User: The target is a bacterial DUF551 domain-containing protein: MEWIKCISGQMPEDDERYKGKKVINVIATTNKGVVTKVQRIFNDYANIWYWGRICGGMRAWMPLPEPYKEKH

The starting nanobody, numbered sequentially along its chain, is: EVQLVESGGGQVETGGSLRLSCQASGSISSFKYVAWFRQRPGKEREFVATILIAGGTTTYGSSVKGRFTISRDNAKSTVYLQMNSLKPEDTAVYYCYADSGRYSSWGQGTQVTVSS

The two are predicted to dock like this:
């Protein structure tokens, strides 16, 4: 999987795989280079999307990998 | 990247007032919105107020509407939260959040404590 830059029109909420979701779990790279699992969250009342991790911001994101499965 | 720093927190008695500031390291004129959230002890983070930068439209959480006012000063790259008629239930860490569509950032938070 490749990193998706955090820019308008390419955020997790713009991706068809998350259509209808209000909490989206992804892997993101912070502006300081830390890779972490994080939530992209919609607040219905304020009508805004925001990152759930309190930090200096996110530079890029990617979908969570599929769960591990036994290969036999 | 834009850094946000909250200030203005402290201890105040019930019925008192405080003014929180959220200062950005760069111009706020390009942001889509700035929001305040808070996290009360033992509770999940909750929405407090937001201002859409371009039009100045404000939205408030039901528990603070009529008591809190969000505003901005573009020249100072600062968003404010004026908190009046404070209650013990307003005791929380207050965070600002900004989003420009390209970048987003949280501040580190400022503690507000409202005593009985």
């Amino acid at each position: 999987m490749e990193w998706i830059k955090c820019i308008s029109g390419q955020m997790p909420e713009d991706d068809e795989r998350y259509k209808g979701k209000k909490v989206i779990n992804v892997i993101a790279t912070t502006n300081k280079g830390v890779v972490t699992k994080v939530q992209r969250i919609f607040n219905d009342y304020a009508n805004i999307w925001y990152w759930g991790r309190i930090c200096g911001g996110m530079r890029a994101w990617m979908p969570l990998p599929e769960p591990y499965k036994e290969k036999h | 990247e834009v850094q946000l720093v909250e200030s203005g927190g402290g201890q105040v008695e019930t019925g008192g007032s405080l003014r929180l500031s959220c200062q950005a390291s760069g111009s706020i004129s390009s942001f889509k919105y700035v929001a305040w959230f808070r996290q009360r002890p033992g509770k999940e983070r909750e929405f407090v107020a937001t201002i859409l930068i371009a039009g100045g439209t404000t939205t408030y959480g039901s528990s603070v509407k009529g008591r809190f006012t969000i505003s901005r000063d573009n020249a100072k790259s600062t968003v404010y939260l004026q908190m009046n008629s404070l209650k013990p239930e307003d005791t929380a860490v207050y965070y600002c959040y900004a989003d420009s569509g390209r970048y987003s950032s949280w501040g580190q938070g400022t503690q507000v404590t409202v005593s009985s």

Expert: Every structure and outcome here is a computed prediction that no experiment has confirmed.

User: The binder's D99, in CDR3, forms a salt bridge with target R40. Does D99L improve complementarity at the interface?

Expert: No, predicted binding worsens sharply, and no reliable pose emerges. Leucine cannot pair with the arginine's positive charge, which may contribute.

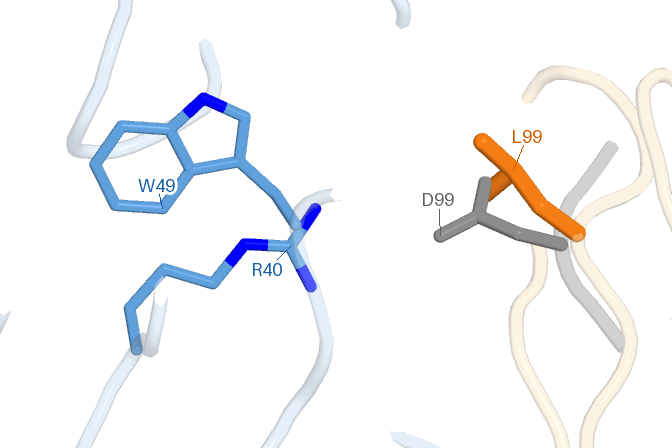
D99L near target R40 and W49, with the old side chain gray, the new one orange and target residues blue. These views use one predicted model apiece and draw its polar contacts as dashes; the text counts only contacts that most of the models share.

User: In CDR1, K32 grazes target S8, while Y33 rests on target I48 and hydrogen-bonds to the W49 backbone. In CDR3, Y97 contacts target R40, Y50 and W51, and R102 lies against target I7. Say whether combining K32T, Y33D, Y97V and R102I raises binding.

Expert: It doesn't; predicted binding falls steeply, with no dependable pose. Removing two interface rings may be costly, though the four effects cannot be separated.

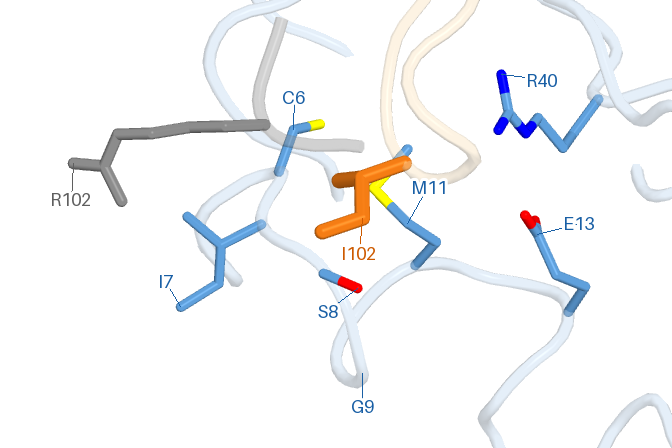
R102I, laid onto the parent's pose, near target I7, S8 and M11.

User: How does pairing Y33L with R102F, at the contacts with target I48 and I7 respectively, change affinity?

Expert: It probably lowers it greatly. The binder's placement is uncertain, but hydrophobic character alone seems insufficient at these two positions.

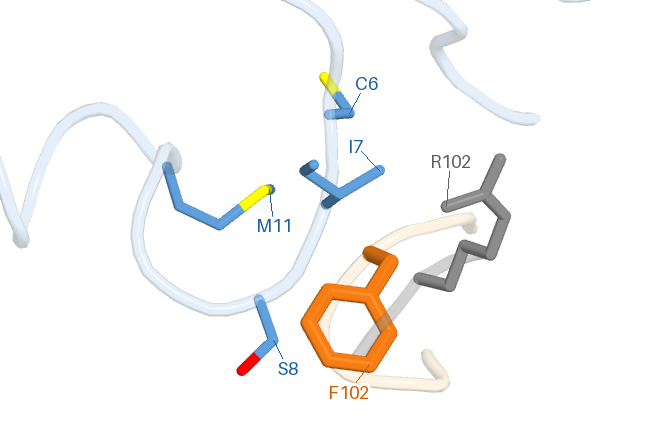
R102F beside target C6, I7, S8 and M11.

User: The binder's Y97 sits against target Y50 and hydrogen-bonds to target R40 and the W51 backbone. What happens to binding with Y97F?

Expert: It is predicted to deteriorate badly, leaving no clear pose. Only the hydroxyl is removed, suggesting that at least one of its hydrogen bonds matters.

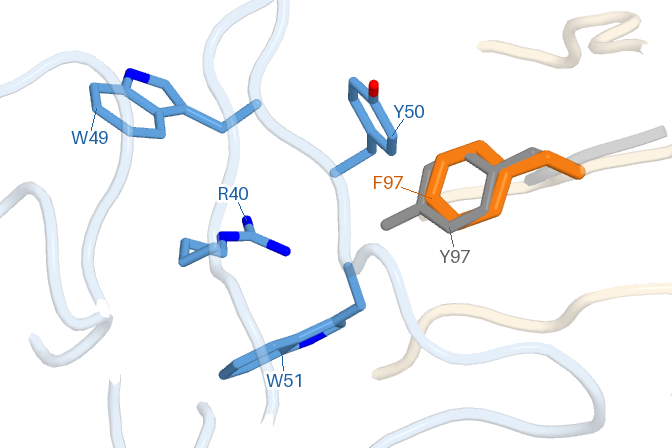
Y97F among target R40, W49, Y50 and W51.

User: Y33W and R102I replace the residues touching target I48 and I7. Is this design a stronger binder than the parent, the best design so far?

Expert: No, it is predicted to be weaker, and its pose is unresolved. Tryptophan may be too bulky beside target I48, but either substitution could be responsible.

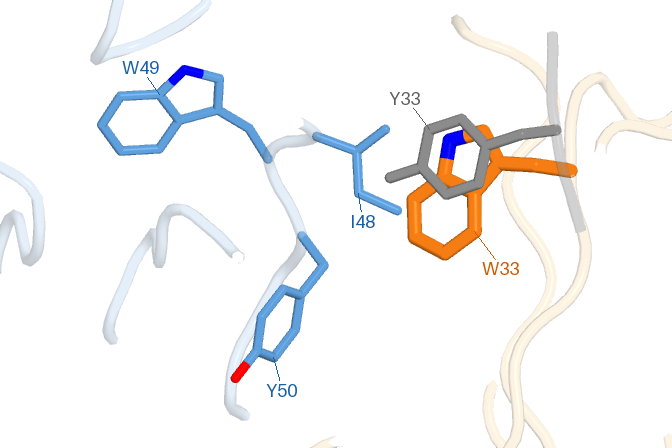
Y33W beside target I48, W49 and Y50.

User: How would binding shift with Y33V alone, at the contact with target I48 and W49?

Expert: It would be expected to weaken. There is no trustworthy pose, but a short, branched valine plausibly covers target I48 less well than a ring does.

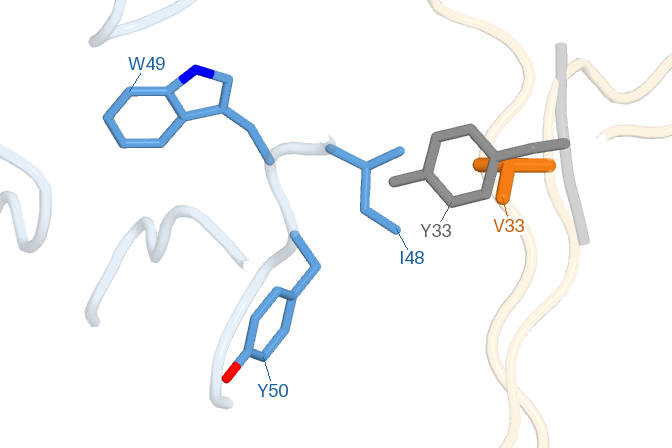
Y33V near target I48, W49 and Y50.

User: Y97M, D99L, R102K and S104T alter CDR3 residues whose target partners include Y50, R40, I7 and W51, respectively. Does this set improve complementarity?

Expert: No, modelled binding is much worse, without a settled pose. D99L is already harmful alone, so this says little about the other three.

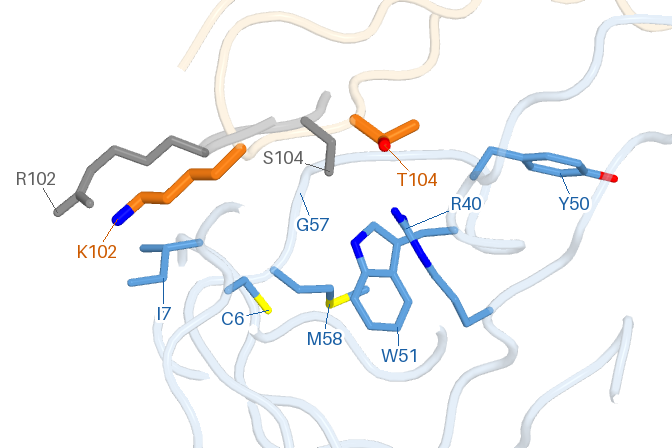
S104T and R102K near target I7, W51, G57 and M58.

User: Say whether Y97L, replacing the tyrosine that contacts target R40, Y50 and W51, raises binding.

Expert: It doesn't; it lowers predicted binding. L97 still meets target Y50 but makes neither hydrogen bond. The binder's Y103 gains contact with target G57, while its D99 loses the salt bridge and its S105 loses a hydrogen bond to the target's G56 backbone. Leucine seems to preserve packing without supporting the surrounding polar contacts.

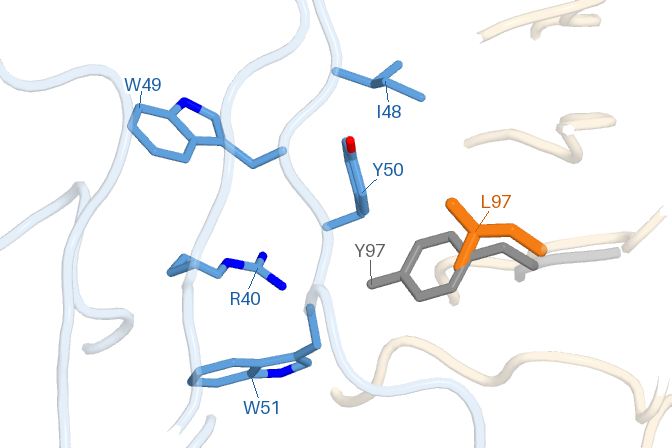
Y97L among target R40, Y50 and W51.

User: The binder's G101, in CDR3, shares a backbone hydrogen bond with target S8. How does G101Y, together with Y97F at the contact with target Y50 and W51, change affinity?

Expert: A large drop is predicted, with no reliable placement. Y97F is damaging by itself, and G101Y fails to rescue it.

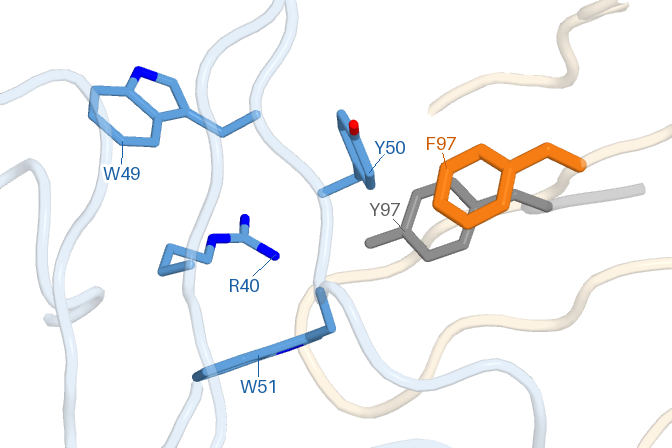
Y97F beside target R40, W49, Y50 and W51.

User: What happens when the binder carries Y33I, G101E, R102N and S104T, where the parent touches target I48, S8, I7 and W51, respectively?

Expert: Computed binding deteriorates severely. With the pose undetermined, contacts cannot explain why, although losing the ring at 33 is one candidate.

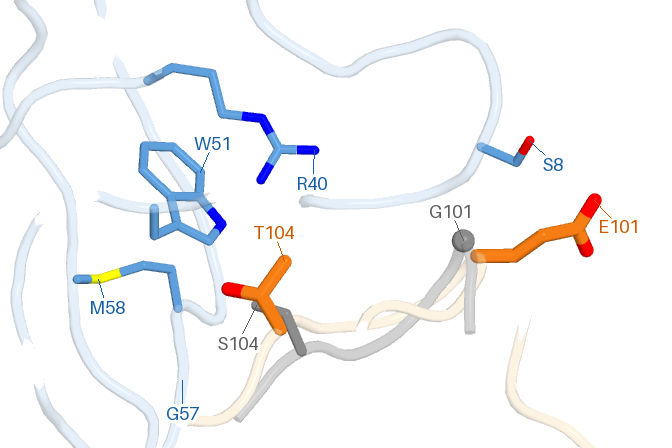
S104T and G101E, laid onto the parent's pose, near target S8, R40 and W51.

User: The binder's Y33 touches target I48 and bonds to the W49 backbone, while its T57, in CDR2, has no consistent target contact. Is the design with Y33F and T57S stronger than the parent?

Expert: Yes, it is predicted to be much stronger, and it becomes the parent. F33 stays against target I48 without the hydrogen bond, and binder Y97 loses its bond to target R40, so neither bond appears essential. A plain ring may suit the nonpolar I48 better, but the contacts don't explain so large a gain, and T57S could contribute.

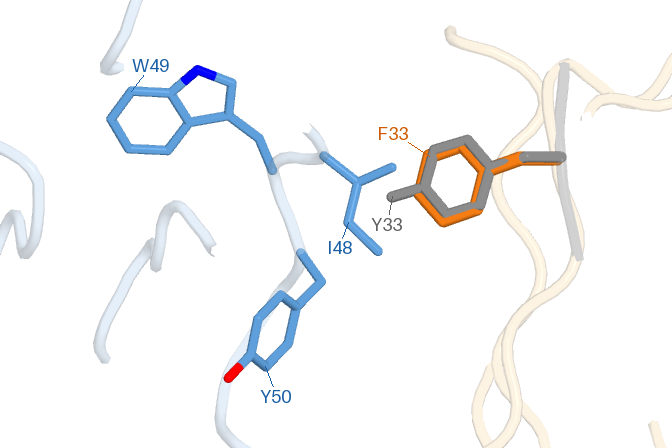
Y33F beside target I48, W49 and Y50.

User: In this parent, R102 only brushes target C6 and I7. How would binding shift with R102N?

Expert: It would be expected to strengthen, and the substitution is carried forward. N102 settles against target I7 and hydrogen-bonds to the S8 backbone, though binder S105 loses its bond to target G56. The shorter, neutral side chain may fit this loop more easily.

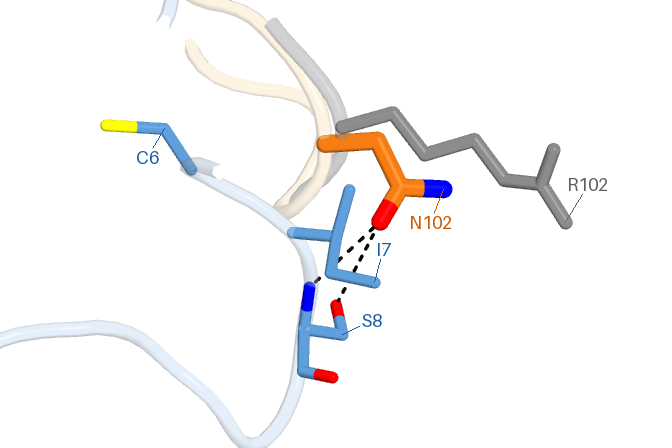
R102N next to target C6, I7 and S8.

User: The binder's L52 in CDR2 and Y103 in CDR3 lack stable target contacts, D99 pairs with target R40, and N102 meets target I7 and S8. Do L52F, D99E, N102G and Y103I improve complementarity?

Expert: Yes, predicted binding improves, making this the new parent. F52 reaches target I48, E99 keeps the salt bridge, and binder T59 gains contact with target A46. G102 only skims the target around I7, I103 makes no lasting contact, and binder G101 loses its bond to target S8. Added packing may outweigh the lost bonds, but no single substitution can be credited.

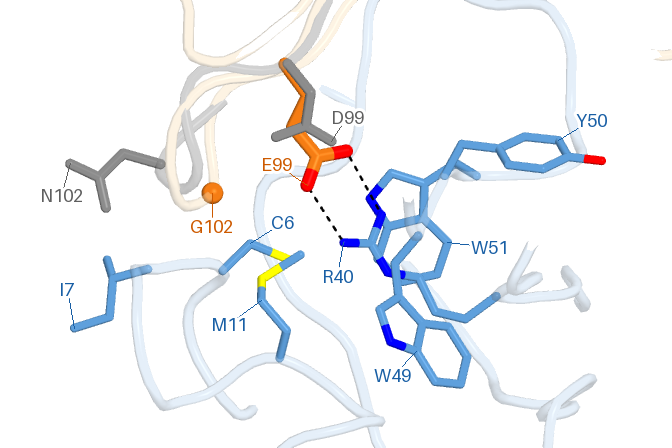
N102G and D99E near target I7, M11, R40 and W49.

User: The binder's E99 pairs with target R40, and G101 lightly touches target S8 and M11. Say whether E99K with G101V raises binding.

Expert: It doesn't; expected binding drops heavily, and no convincing pose remains. Lysine probably repels target R40, though valine might also strain the binder's loop.

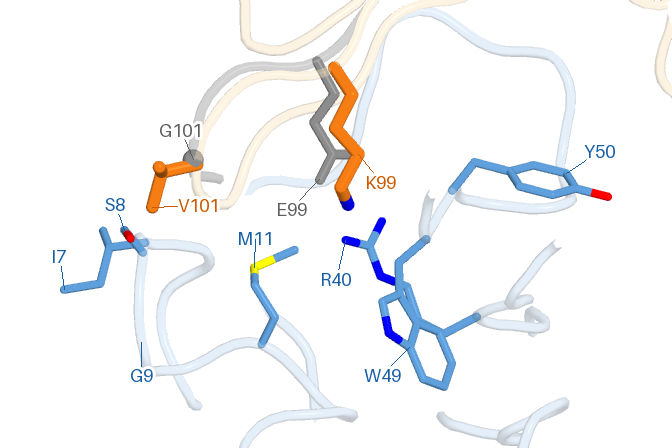
E99K and G101V, laid onto the parent's pose, near target S8, M11 and R40.

User: The binder's F33 leans on target I48, and S104 now just grazes target W51 and nearby residues. How do F33I and S104Y change affinity?

Expert: They are predicted to lower it greatly, leaving the pose uncertain. Ring loss at 33, crowding at 104, or both could be the cause.

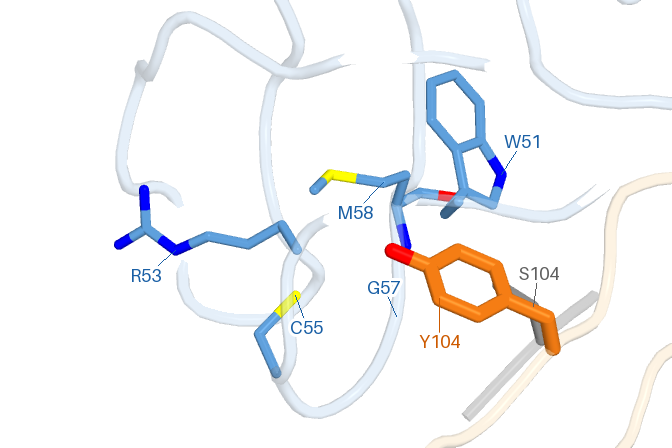
S104Y near target W51, R53, C55, G57 and M58.

User: The binder's T50, in CDR2, touches target A46, while Y97 meets target Y50 and bonds to the W51 backbone. What happens with T50I and Y97I?

Expert: Modelled binding deteriorates sharply. I50 contacts target A46 and I48, and I97 keeps target Y50 but loses the hydrogen bond. Binder E1 and T59 also lose their packing with target N31 and A46, respectively. The missing hydroxyl is a plausible cause, although T50I is never tested alone.

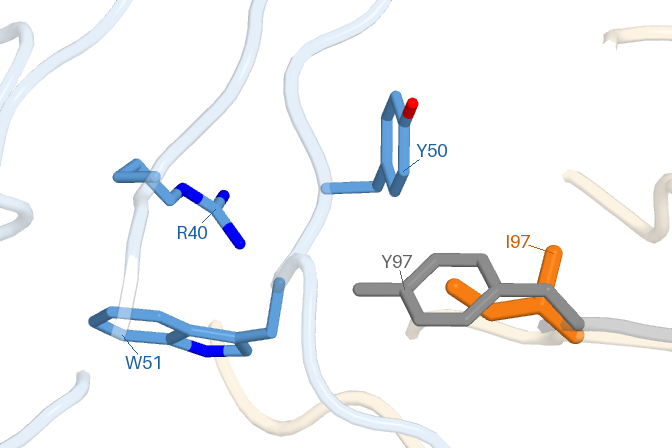
Y97I beside target R40, Y50 and W51.

User: Which design is best overall?

Expert: The last parent, carrying Y33F, L52F, T57S, D99E, R102G and Y103I, is predicted to bind far better than the start: EVQLVESGGGQVETGGSLRLSCQASGSISSFKFVAWFRQRPGKEREFVATIFIAGGSTTYGSSVKGRFTISRDNAKSTVYLQMNSLKPEDTAVYYCYAESGGISSWGQGTQVTVSS

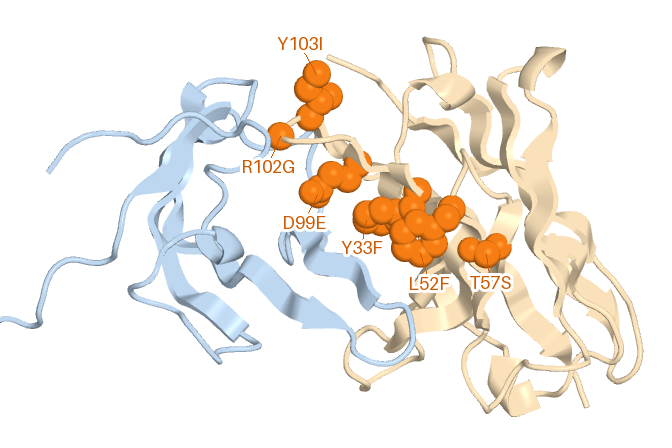
The final complex, with the target pale blue, the binder pale orange and side chains that differ from the start as orange spheres.

User: What does this target want from a binder?

Expert: The predictions favor aromatic packing on the target's strand residues I48 and Y50. That means phenylalanine at binder position 33, possibly another at 52, and tyrosine at 97, whose hydroxyl reaches the target's W51 backbone. They also favor an acidic residue at 99 facing target R40, and a small, neutral one at 102.

The binder's framework supplies much of the remaining modelled interface, though no substitution tests it. F37 and W106 meet target Y50, F47 covers target N43 and A46, and R45, Y95 and W106 gather around target I54, with R45 and W106 also bonding to the target's backbone.

The predictions argue against replacing Y97, putting leucine or lysine at 99, or trading the ring at 33 for an aliphatic side chain. Larger residues at 101 and 104 also merit caution, though they appear only alongside other substitutions.